# Designing a nanobody against an SMI1/KNR4 family protein

The target is a bacterial SMI1/KNR4 family protein.

Target sequence: MYSRLHNDNIGSVSSGTMRPEDLIPAFLWELEHQSKLLKGHKGLIEEINTRMESDEYYETEDADYDLEALFDALNEYCMPYFYFGAHPGDGADFGYWLCEDFKYNFDGLKVDDLSDIPTGYTGEVLQVNDHGNMTLYYCSLGRLYEIWSIV

Starting nanobody, numbered sequentially along the chain: QVQLQESGGGLVQPGGSLRLSCAASGLIDSIIAMGWFRQAPGKEREFVAMIDFSDSSTDYADSVKGRFTISRDNGKNTVYLQMDSLKPEDTAVYYCAADYWLPIGPVKPKIATSWGQGTQVTVSS

All structures and binding outcomes here are computational predictions, and none comes from an assay.

## CDR3 and the target surface beneath it

The first step is P106W, and the binder is predicted to bind about as tightly as the starting design. Its Pro106 only grazes the target's Lys36, whereas tryptophan rests against the target's Leu38. The new hydrophobic contact brings no clear gain, so the edit is dropped.

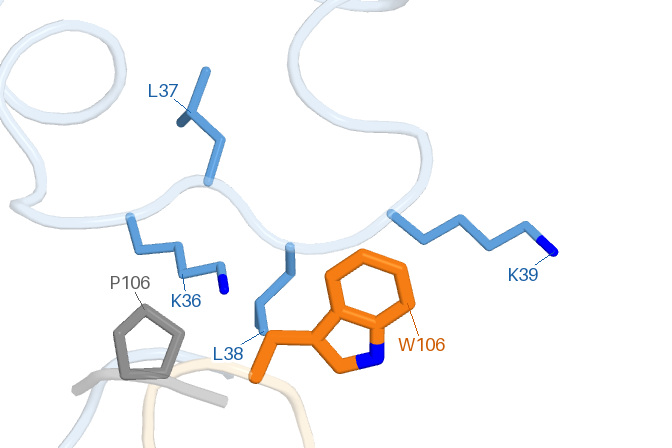
P106W near the target's Lys36 and Leu38, with the old binder laid onto the new pose and, as in all close-ups, the old side chain gray, the new one orange and target residues blue. Dashes in these pictures mark polar contacts in a single prediction; a bond that most other predictions lack is treated as absent in the text.

With T113Y in place, the binder is predicted to fall far short of the best design so far, which is still the starting one. Its Thr113 packs against the target's Thr122 and hydrogen-bonds to Tyr138 and Ser140. The variant has no reliable pose, probably because a long side chain cannot put a polar group where the short threonine holds its hydroxyl.

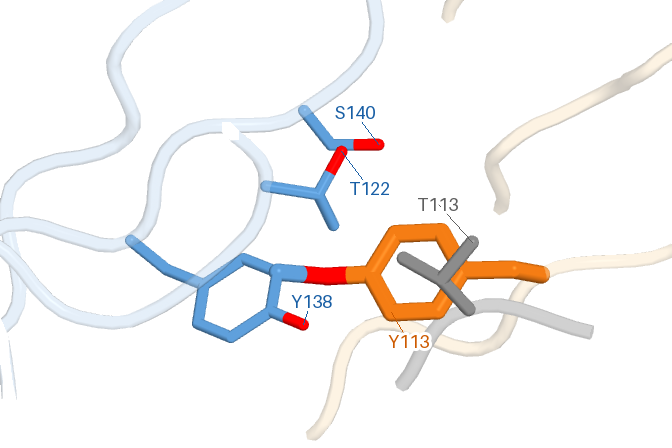
T113Y beside the target's Thr122, Tyr138 and Ser140.

## Around the target's Leu141 and Tyr145

With I32P/I111L, the binder is expected to bind less tightly. Both original isoleucines lie against the target's Tyr145, and Ile111 also meets Tyr138. Proline restricts the CDR1 backbone, while leucine moves a side-chain branch. Either could disturb this packing, but the variant's pose is too uncertain to tell.

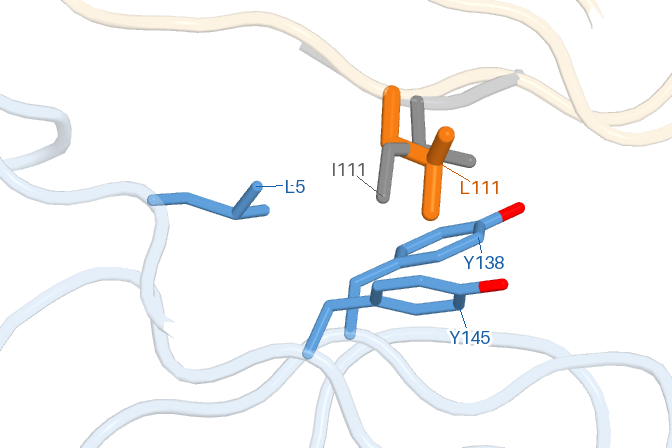
I111L with the target's Leu5, Tyr138 and Tyr145.

For A33L, the prediction is looser binding. The binder's Ala33, in CDR1, lightly touches the target's Leu141 and Tyr145. Leucine might seem a natural way to extend that contact, yet it gives no dependable pose, suggesting that there is little room to fill.

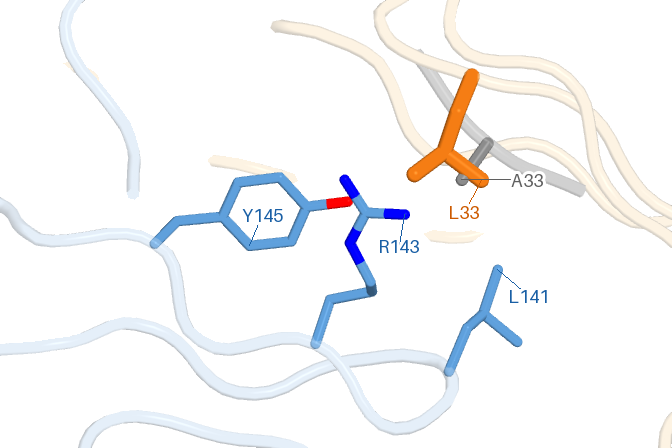
A33L near the target's Leu141, Arg143 and Tyr145.

With D52N/I111M in place, the binder is predicted to underperform the best design so far by a wide margin, and its placement is uncertain. Asparagine removes a CDR2 negative charge that just reaches the target's Arg143. Methionine puts a flexible chain where branched Ile111 meets Tyr138 and Tyr145. Either could be costly.

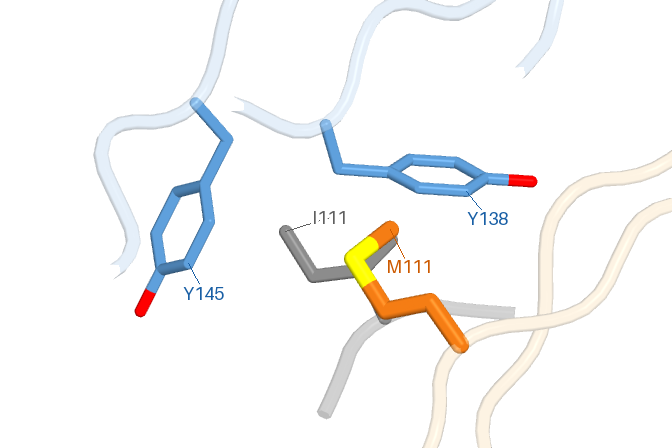
I111M beside the target's Tyr138 and Tyr145.

With A97K/I104M, the binder is expected to bind much less tightly, and no convincing complex emerges. The binder's Ala97 brushes the target's Leu141, while Ile104 has no lasting contact. A long, charged lysine beside leucine is the likelier problem, although this step does not separate the edits.

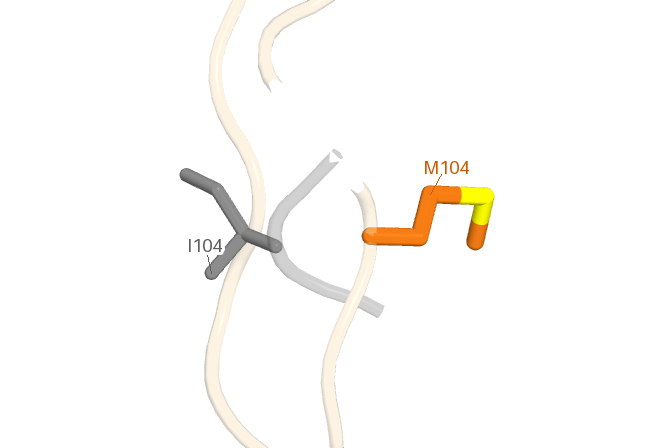
I104M, with the variant laid onto the earlier design's pose and no target residue close enough to draw.

For I111Y, the prediction is far looser binding. This edit changes the binder's Ile111 alone, replacing its compact contact with the target's Tyr138 and Tyr145 with a large ring, and leaves no reliable pose. Together with the leucine and methionine variants, it suggests that the site favors isoleucine's particular shape.

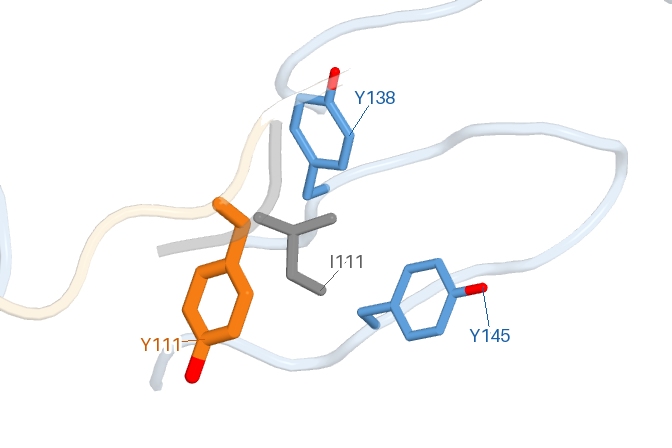
I111Y by the target's Tyr138 and Tyr145, with the variant laid onto the earlier design's pose.

With A33W/G35I in place, the binder is predicted to underperform the best design so far. Its Ala33 and Gly35 both skim the target's Leu141, and the enlarged pair cannot be placed with confidence. Small residues here may leave the space that this leucine needs.

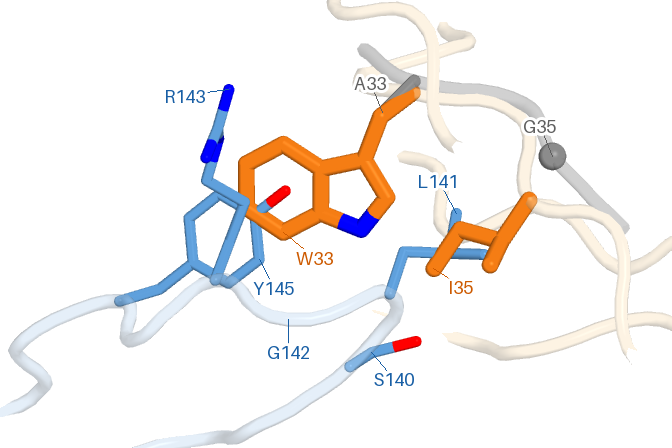
A33W/G35I near the target's Leu141, Arg143 and Tyr145, with the variant laid onto the earlier design's pose.

With A97D/P106T, the binder is expected to bind less tightly, again without a settled pose. Aspartate, like lysine earlier, puts a charge near the target's Leu141, where shedding water would be costly. Threonine also replaces the rigid proline near the target's Lys36, so the cause remains open.

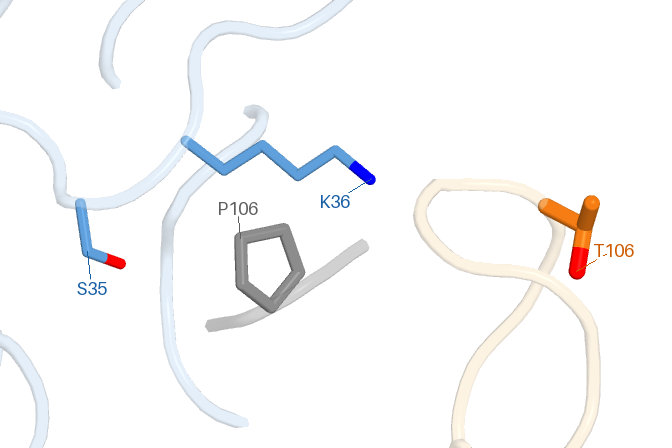
P106T near the target's Ser35 and Lys36, with the variant laid onto the earlier design's pose.

## CDR3, CDR2 and their target neighbors

For G105V/V107F, predicted binding matches the best design so far. The binder's position 105 makes no steady contact with either side chain. Val107 lies against the target's Tyr77, whereas phenylalanine meets Ser35 and Lys36, and the binder's Trp101 gains a contact with the target's Tyr2. The loop appears to trade contacts without net benefit, and neither edit is kept.

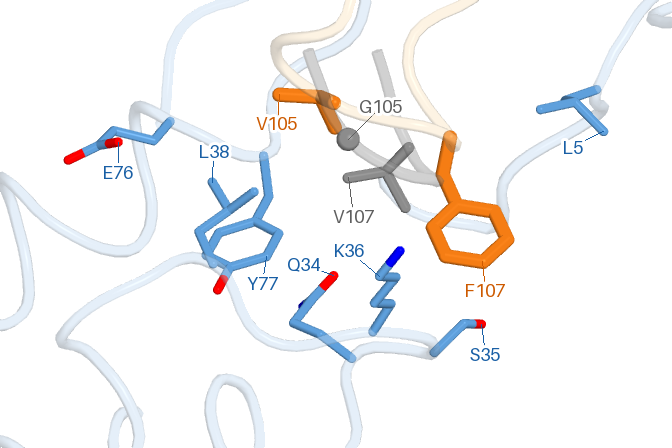
G105V/V107F with target residues including Ser35, Lys36 and Tyr77.

With M50H/P106L in place, the binder is predicted to underperform the best design so far. Its Met50, in CDR2, packs against the target's Leu141 and Arg143, and a stiff histidine ring may fit there less well than a flexible chain. With no trustworthy pose and Pro106 also replaced, this is only a possibility.

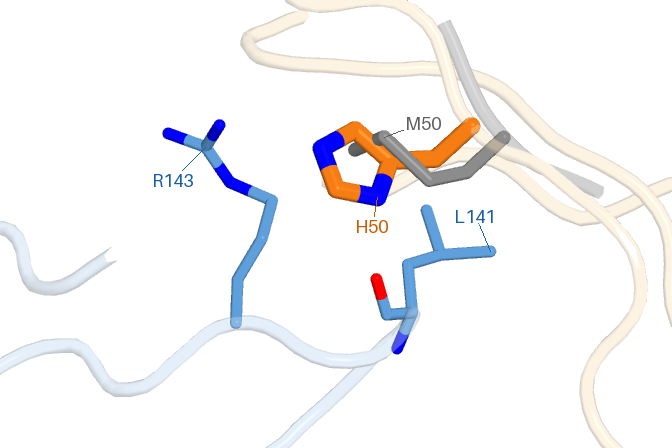
M50H beside the target's Leu141 and Arg143.

With P106E/T113R, the binder is expected to bind less tightly, and its pose is unresolved. Glutamate could complement the target's Lys36, but arginine removes the short hydroxyl-bearing side chain that bonds to the target's Tyr138 and Ser140. The T113Y result makes position 113 the stronger suspect.

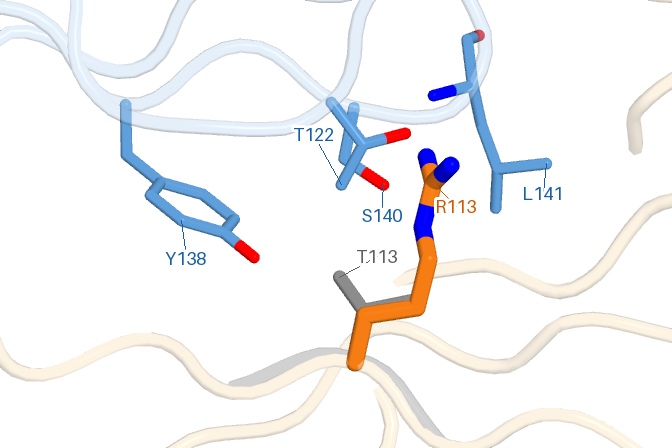
T113R among the target's Thr122, Tyr138, Ser140 and Leu141, with the variant laid onto the earlier design's pose.

For W101Y/I104V, the prediction is tighter binding, and this variant becomes the best design so far. Neither CDR3 position touches the target steadily before or after, but the binder's Lys108 gains a hydrogen bond to the backbone of the target's Ile147. The smaller side chains may let the loop settle differently, though neither edit can be credited alone.

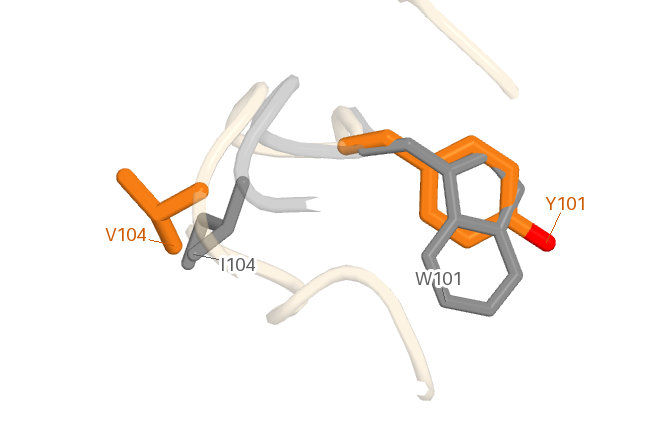
W101Y/I104V, with no target residue close enough to draw.

With P109E in place, the binder is predicted to outperform the best design so far, and the edit is carried forward. The binder's Pro109 has no steady contact, while glutamate just reaches the target's Met1, Tyr2 and Ser3. The binder's Val107 gains packing against the target's Leu38, and Lys108 loses its bond to Ile147, so that bond is evidently dispensable. A freer backbone and a negative charge near the target's Arg4 may both help.

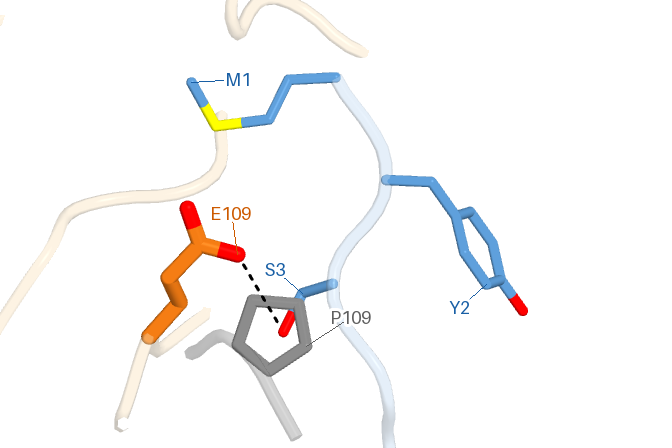
P109E near the target's Met1, Tyr2 and Ser3.

## CDR2, CDR1 and the target's Arg143

With M50Q/S56G, the binder is expected to bind more tightly, and both edits are kept. Glutamine gives up methionine's contact with the target's Leu141, but still packs against Arg143 and adds a hydrogen bond to it. The binder's Ala33 now meets that arginine too. Unlike histidine, glutamine pairs methionine's flexible reach with a polar tip, which plausibly explains the gain. Position 56 stays out of steady contact, although glycine could contribute through loop shape.

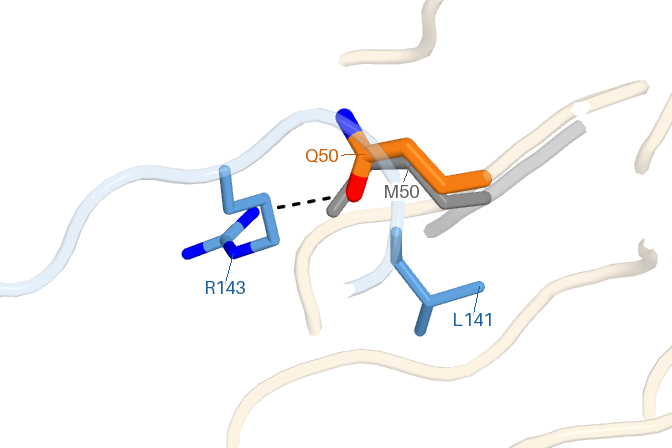
M50Q beside the target's Leu141 and Arg143.

For I28T, predicted binding is about the same as for the best design so far. Neither side chain at this CDR1 position makes lasting contact with the target, which fits the unchanged outcome. Ile28 stays.

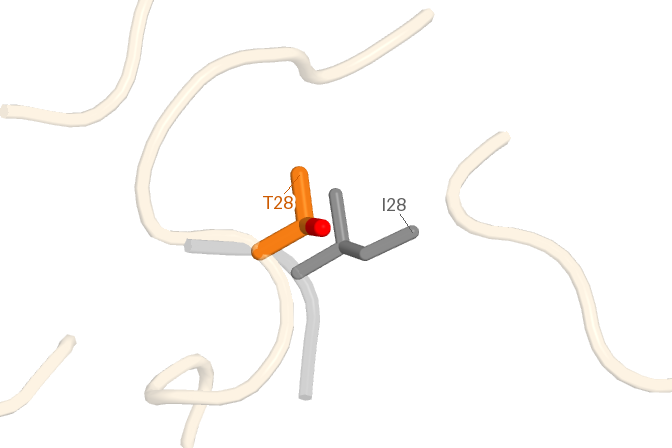
I28T, with no target residue close enough to draw.

With A33W in place, the binder is predicted to fall far below the best design so far. Its Ala33 now packs against the target's Arg143, and tryptophan yields no credible pose. Tested alone, this edit supports the earlier inference that position 33 has little spare room.

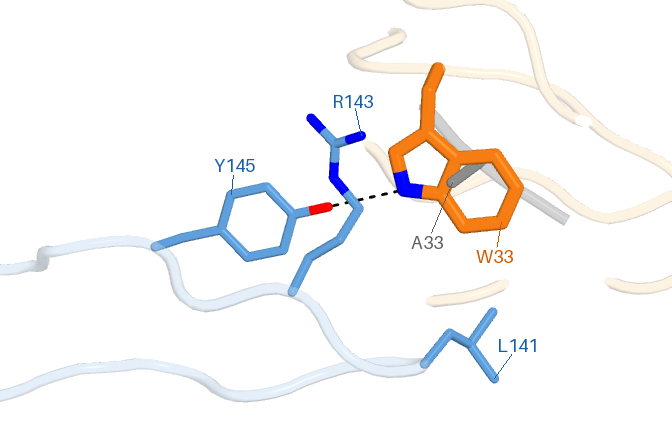
A33W near the target's Leu141, Arg143 and Tyr145.

## The whole interface

The best design overall carries M50Q/S56G/W101Y/I104V/P109E. It is predicted to bind far better than the starting nanobody, with moderate confidence in the modelled interface.

Final sequence: QVQLQESGGGLVQPGGSLRLSCAASGLIDSIIAMGWFRQAPGKEREFVAQIDFSDGSTDYADSVKGRFTISRDNGKNTVYLQMDSLKPEDTAVYYCAADYYLPVGPVKEKIATSWGQGTQVTVSS

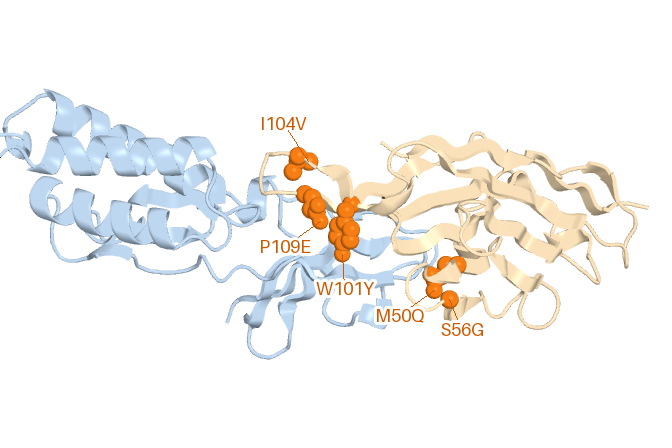
The final complex, with the target pale blue, the binder pale orange and side chains that differ from the start shown as orange spheres.

## What this target wants from a binder

The predictions favor a close fit to the target's strand residues Tyr138, Ser140 and Tyr145. On the binder, this means a short hydrogen-bonding threonine at 113 and branched isoleucine at 111. Ile32 and Asp99 add packing and hydrogen bonds, respectively. The binder's Phe37, Phe47 and Ala97 cover the target's Leu141, and Trp115 rests on Thr122, although the framework contacts and Asp99 are untested by edits.

The target's arginines appear to suit polar and acidic partners. In the final model, Arg143 takes a hydrogen bond from the binder's Gln50 and forms a salt bridge with Asp52, while Arg4 pairs with Glu109 and packs against Tyr101. The binder's Lys108 anchors CDR3 to the backbone of the target's Glu76 and Cys78.

The predictions argue most clearly against bulk at binder positions 33, 111 and 113. Paired edits also caution against charge at 97 and enlarging Gly35. Larger aromatic residues at 106 and 107 are tolerated without evident gain, whereas the favored designs leave the central packing largely intact and adjust the loops and polar contacts around it.